Target, a MerR family transcriptional regulator from Nocardiaceae (possibly a single domain): MAQVALCGSSVVAERFGVSRETVRRWALTGVLVPVVTTPGGHRRYSVADVDALASREDSSHESGDLGC

Starting nanobody: QVQLQESGGGLVQPGGSLRLSCAASGLISSIIAMSWYRQAPGKERELVATTNYVIDKTQYADSVKGRFTISRDNAKNTVSLQMNSLKPEDTAVYYCNLVRKSYGDYVGYWGQGTQVTVSS

Predicted starting complex, target first:
């Protein structure tokens, strides 16, 4: 079974240089698909999925900035 | 610029099945994800199912897992939601959503919604 490294919304926000509210909006709109939502409402994301989204960016001048 | 047309809603008895469809037209390049949401009276809109074109994963709300299946056409212009073993709790307006990337921004589009009513 392949392991899935997970991270929370704060880590995603820091990685992309956006607010946690932006990350929440991404989850609500399907831009980033949470693996699990805890009973407290905290979303967890696959590091691999975050990497895939980051690599989909325009490669011209940005690293991890999606402009959301 | 993107238009979404939902179909397939209706009235069904508990235990029944329905299949919703959503056809996308317009500027549909650079699709990130297509999703189904639902909103029951007096409740907040919630994600039901999503298919993400970049991550190549589907996701379902816990309440529908095992009963609902999202699928997409090879042309990637249409998504469907097969709803089996329907319960009264599934009663809601179901909305199609499409998110695309436009010059560094994610832009979302919504359909008009289609009513699903599960009642004996």
């Amino acid at each position: 079974m392949a392991q899935v490294a997970l991270c929370g919304s704060s880590v995603v926000a820091e990685r992309f240089g956006v607010s946690r509210e932006t990350v929440r909006r991404w989850a609500l709109t399907g831009v980033l698909v949470p693996v699990v939502t805890t009973p407290g409402g905290h979303r967890r994301y696959s590091v691999a999925d975050v990497d895939a989204l980051a690599s989909r960016e325009d490669s011209s001048h940005e690293s991890g900035d999606l402009g959301c | 610029q993107v238009q979404l047309q939902e179909s397939g809603g209706g009235l069904v008895q508990p235990g029944g099945s329905l299949r919703l469809s959503c056809a996308a037209s317009g500027l549909i390049s650079s699709i990130i994800a297509m999703s189904w949401y639902r909103q029951a009276p007096g409740k907040e809109r919630e994600l039901v199912a999503t298919t993400n074109y970049v991550i190549d994963k589907t996701q379902y709300a816990d309440s529908v897992k095992g009963r609902f299946t999202i699928s997409r056409d090879n042309a990637k212009n249409t998504v469907s939601l097969q709803m089996n073993s329907l319960k009264p709790e599934d009663t809601a307006v179901y909305y199609c959503n499409l998110v695309r990337k436009s010059y560094g921004d994610y832009v979302g589009y919504w359909g008009q919604g289609t009513q699903v009513t599960v009642s004996s």

The site spans target residues W26 to V35, S46 and D49, and much of A52 to C68, mostly helix and loop. Every structure and binding outcome here comes from computation, not experiment. Numbering runs sequentially along each chain, without an antibody scheme. Each variant is built on and compared with the incumbent, the best design so far. Mutations are always in the binder.

The starting design has no reliable pose, so I32->L/D105->L, in CDR1 and CDR3, replaces residues without known partners. The modelled interaction gets weaker. No dependable pose emerges to explain why.

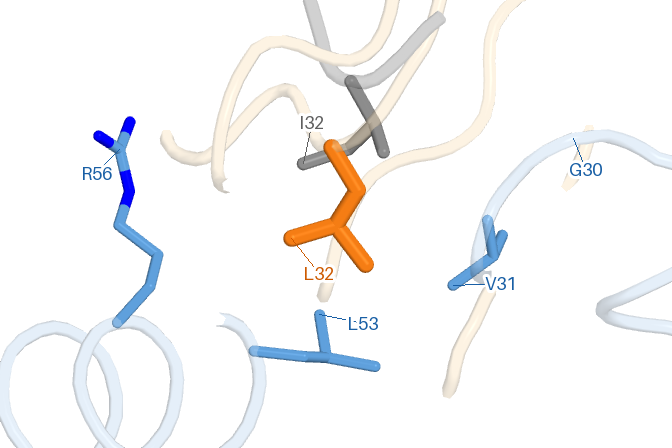
I32->L near target V31, L53 and R56, with the old side chain gray, the new one orange and target residues blue. Here and below, any dashes link polar atoms that lie close in one sampled model; only those that persist from model to model count as bonds in the text.

I32->R/N52->S changes CDR1 and CDR2, again with no established contacts. Predicted binding weakens. The placement remains uncertain, so the cost of the new charge cannot be separated from that of the shorter polar side chain.

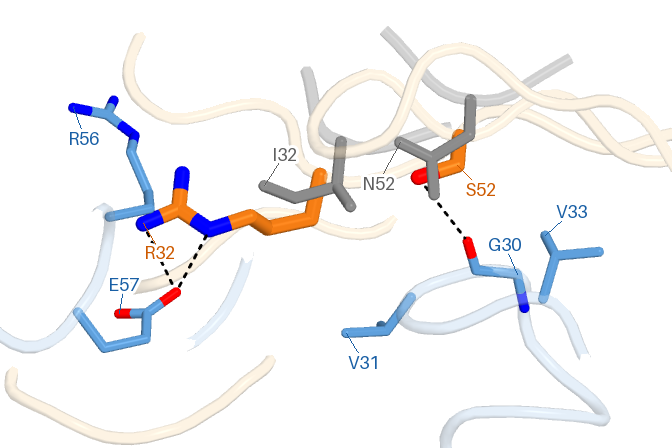
I32->R/N52->S with target G30, V31, V33 and R56.

I55->F/G104->R puts larger side chains at CDR2 and CDR3 positions whose partners are unknown. This too weakens the modelled interaction, and there is still no pose to interpret.

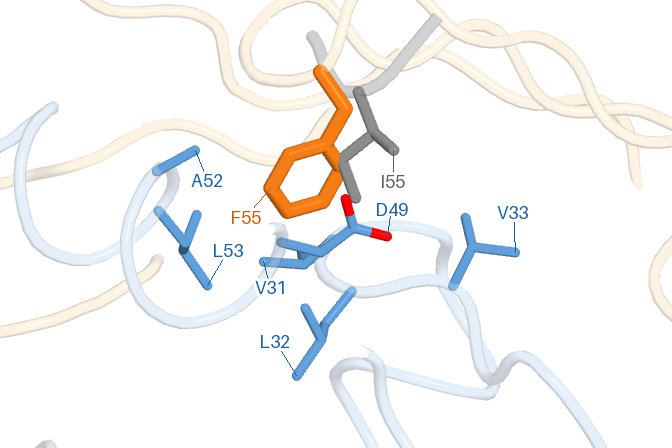
I55->F beside target L32, V33 and D49.

Q59->P/Y106->F alters another unplaced pair in CDR2 and CDR3. The modelled interaction gets much stronger, and this variant becomes the incumbent. A pose now emerges, with binder P59 against target V33 and binder F106 among target W26, V31 and L53. Losing the tyrosine hydroxyl plausibly suits that hydrophobic patch, and proline may stiffen its segment, but neither mutation is tested alone.

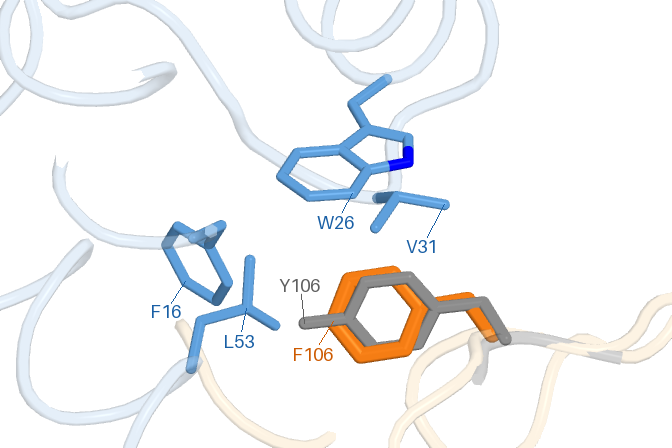
Y106->F, old binder superposed on the new pose, with target W26, V31 and L53.

R100->Q/S102->R moves a positive charge along CDR3. Binder R100 hydrogen-bonds to target S59, while S102 grazes target D58 and S59. Predicted strength is essentially unchanged, and the incumbent stays. Neither new residue holds a steady contact, so the lost hydrogen bond may matter little, or the mutations may offset each other.

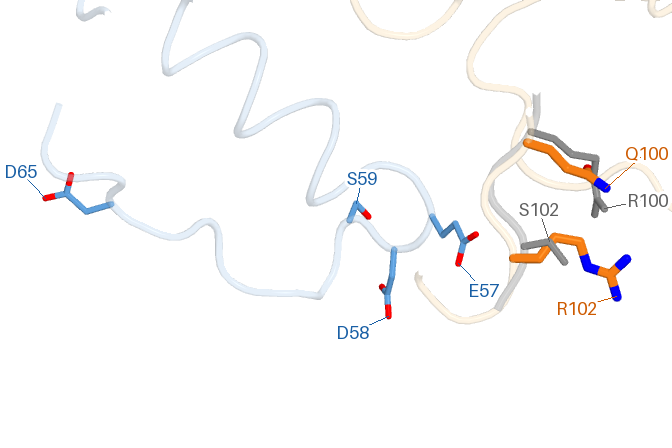
R100->Q/S102->R near target D58, S59 and D65.

S29->G removes a CDR1 side chain that only brushes target S59. The modelled interaction holds level, and the mutation is not kept. Glycine makes the same slight contact, suggesting that the serine contributes little here.

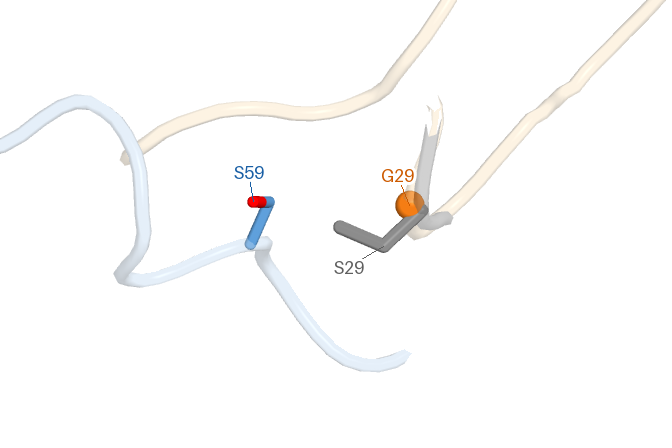
S29->G next to target S59.

A33->W enlarges a CDR1 residue lying lightly against target G30. The modelled interaction gets much weaker. The pose becomes unreliable, probably because an indole cannot fit where a methyl group already reaches the target.

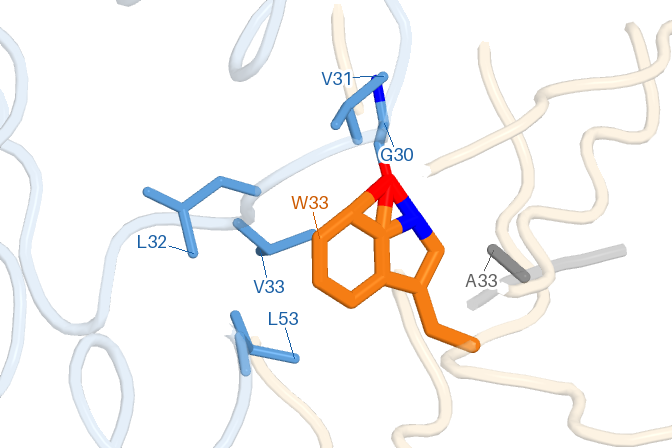
A33->W with target G30, V31 and L32.

V54->I/F106->Y changes two hydrophobic contacts: binder V54, in CDR2, rests on target A52, L53 and R56, and F106 on target W26, V31 and L53. The result is a weaker predicted interaction, with no trustworthy pose. Crowding at binder position 54 or a hydroxyl in the hydrophobic patch could be responsible.

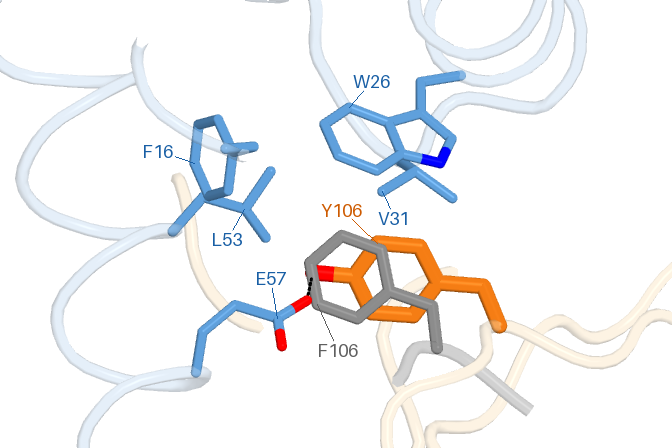
F106->Y among target W26, V31 and L53.

In CDR1, S30->L/I31->Q replaces a serine that hydrogen-bonds to the backbone of target E57 and S59, and an isoleucine whose own backbone bonds to target R56. Modelled binding weakens and the placement becomes uncertain. Leucine cannot supply the serine's hydrogen bonds, a likely cost, though the glutamine may contribute.

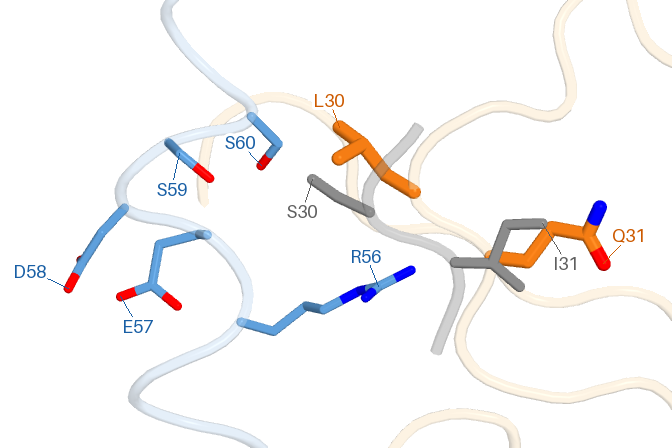
S30->L/I31->Q along target R56 to S60.

I55->M/P59->G acts on CDR2, where I55 contacts target L32, V33 and D49, and P59 contacts target V33. The modelled interaction gets weaker. Methionine keeps the same partners, but glycine has no steady contact. Binder N52 gains target V33, while framework L47 loses target T29. Losing proline's packing and rigidity is a plausible cause.

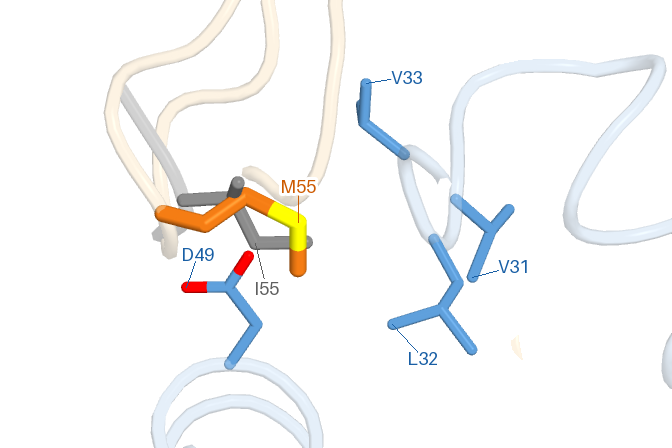
I55->M against target L32, V33 and D49.

I55->S/K57->R revisits that isoleucine along with binder K57, which lies on target V33 and forms a salt bridge with target D49. The modelled interaction gets stronger, and both mutations carry forward. Serine touches only target D49, arginine keeps the lysine's contacts, and binder N52 gains target V33. A small polar residue and a guanidinium may better suit the acidic D49, though their shares are unresolved.

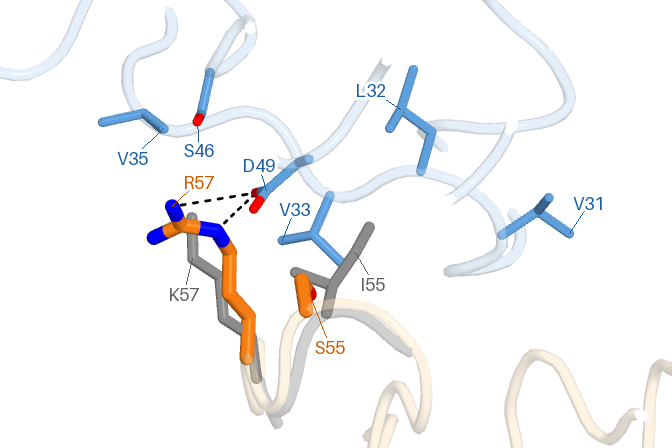
I55->S/K57->R around target V33 and D49.

S102->R now comes alone, replacing the serine that skims target D58 and S59. Predicted binding strengthens, making this the incumbent. Arginine adds light contact with target S60 and D65, although binder R100 loses its hydrogen bond to target S59. Attraction to this acidic loop is a likely reason. The earlier neutral result may reflect the accompanying R100->Q or the different CDR2.

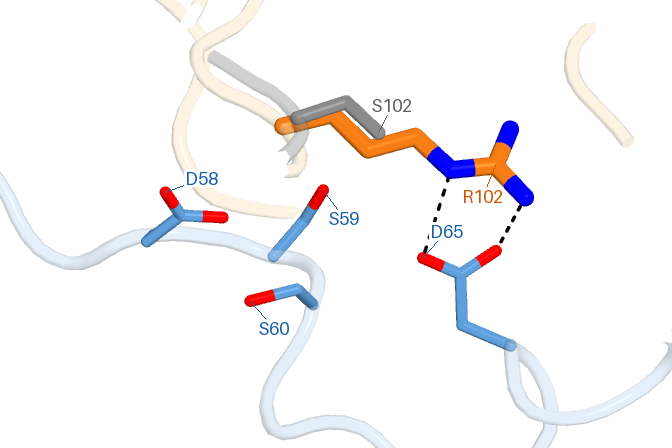
S102->R near target D58, S59, S60 and D65.

Y103->T/F106->Y changes both aromatics in CDR3. Binder Y103 rests on target S60 and bonds through its backbone to target D58, while F106 occupies the hydrophobic patch. The modelled interaction becomes far weaker, and no reliable pose survives. Tyrosine at 106 again accompanies a lost pose, which casts suspicion on its hydroxyl without clearing the threonine.

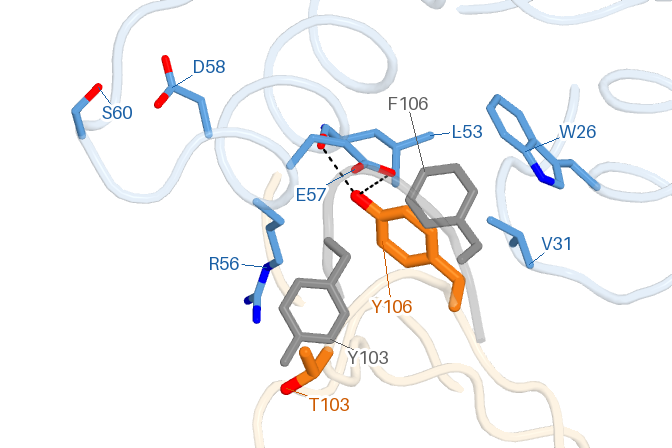
Y103->T/F106->Y with target W26, V31, L53, D58 and S60.

S30->H/R57->I replaces the serine bonded to the backbone of target E57 and S59, and the arginine that contacts target V33 and pairs with D49. Predicted strength falls sharply. The pose is no longer dependable. Isoleucine cannot form the salt bridge and histidine may not fit the serine's space, so either could be the cause.

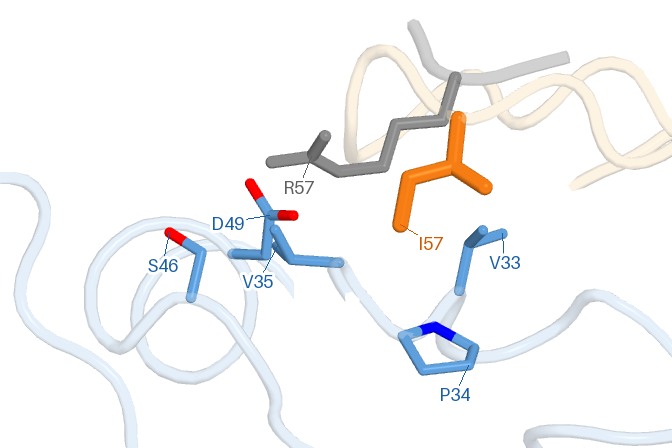
R57->I, superposed on the earlier pose, near target V33 and D49.

S30->D/P59->R puts charges in place of that same serine and the proline on target V33. The modelled interaction gets much weaker. The binder adopts a different pose, in which its R59 forms a salt bridge with target D49 and its D30 has no steady partner. Aspartate may be repelled by target E57 and D58, and the new salt bridge evidently does not compensate for the rearrangement.

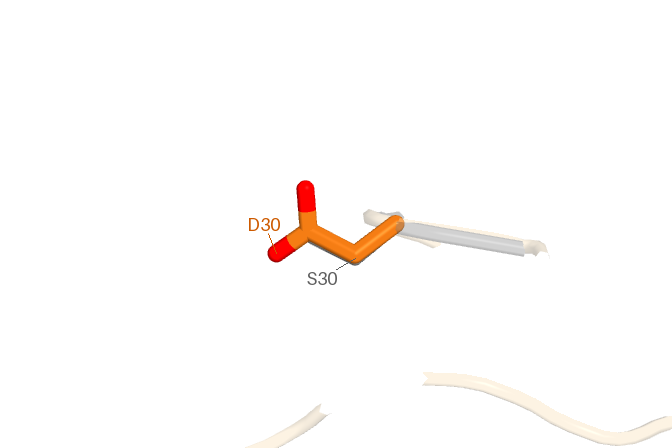
S30->D, old binder superposed on the new pose, with no target residue close enough to draw.

L27->M/Y53->W changes two marginal contacts, CDR1 L27 with target E62 and CDR2 Y53 with target R56. The predicted interaction is weaker. Methionine settles against target G64, and tryptophan still only grazes target R56. These contacts do not explain the loss.

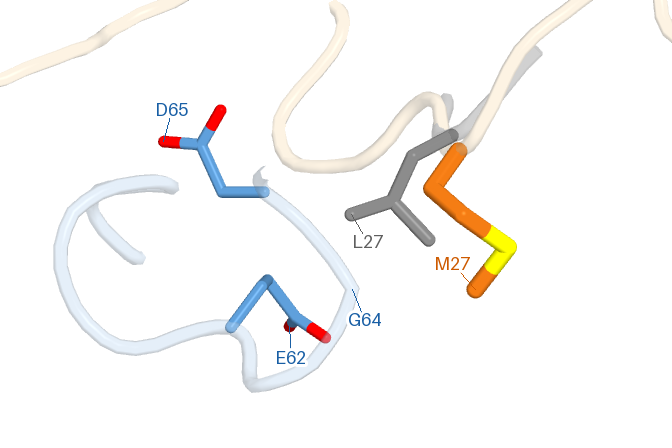
L27->M near target E62, G64 and D65.

Y103->G/G108->H removes the CDR3 ring lying on target S60 and adds a side chain where glycine has no steady partner. The modelled interaction gets stronger, and the variant takes over as incumbent. Binder G103 keeps the backbone hydrogen bond to target D58, H108 meets target T29, and binder Q1 gains target G67. The tyrosine ring appears dispensable, and the gain could come from the new packing, a freer loop or both.

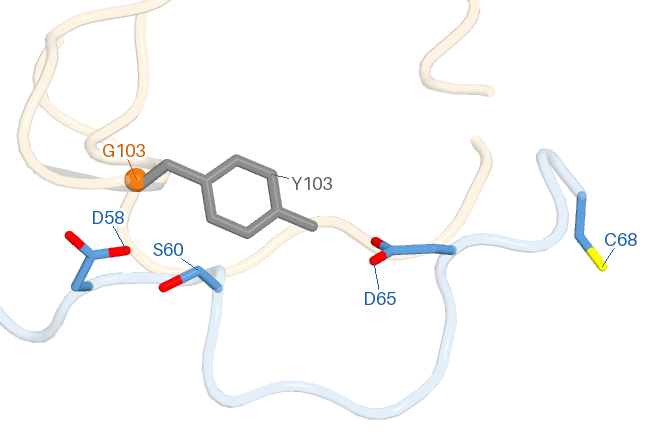
Y103->G with target D58, S60, D65 and C68.

This last incumbent is the best design overall: QVQLQESGGGLVQPGGSLRLSCAASGLISSIIAMSWYRQAPGKERELVATTNYVSDRTPYADSVKGRFTISRDNAKNTVSLQMNSLKPEDTAVYYCNLVRKRGGDFVHYWGQGTQVTVSS

It carries I55->S/K57->R/Q59->P/S102->R/Y103->G/Y106->F/G108->H. Its interface is confidently modelled, and its predicted binding is much stronger than that of the start.

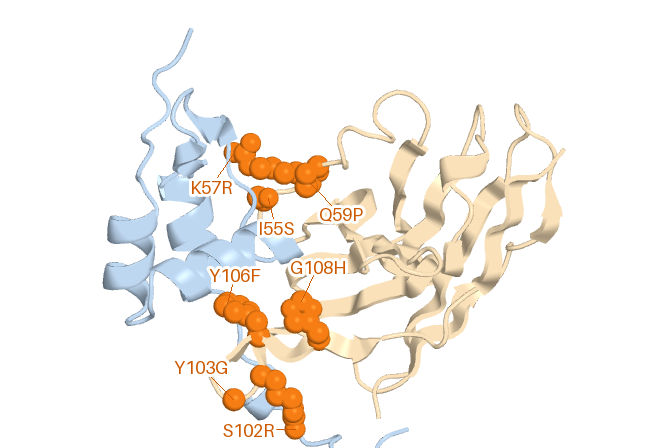
The final complex, target pale blue and binder pale orange, with side chains that differ from the start as orange spheres.

The predictions favor a binder that covers the target's hydrophobic patch and complements the acidic residues nearby. Target W26, V31 and L53 take a nonpolar aromatic, binder F106, with binder I32 and V54 packing around target L53 and R56. Target V33 takes binder P59 and N52, and the latter also hydrogen-bonds to the backbone of target G30 and V31. Positive side chains suit the acids: in the final model, binder R57 pairs with target D49, beside the small S55, and binder R102 forms a salt bridge with target D65.

Target R56 to S59 is held mainly by hydrogen bonds, from the side chains of binder S30 and K101 and the backbones of I31, K101, G103 and G104. A small hydroxyl at binder position 30 and glycine at 103 fit this arrangement, while H108 adds packing on target T29.

The clearest thing to avoid is bulk at binder position 33. The predictions also disfavor tyrosine at 106, larger or acidic residues at 30, loss of the positive charge at 57 and replacement of P59, though each of these rests on paired mutations.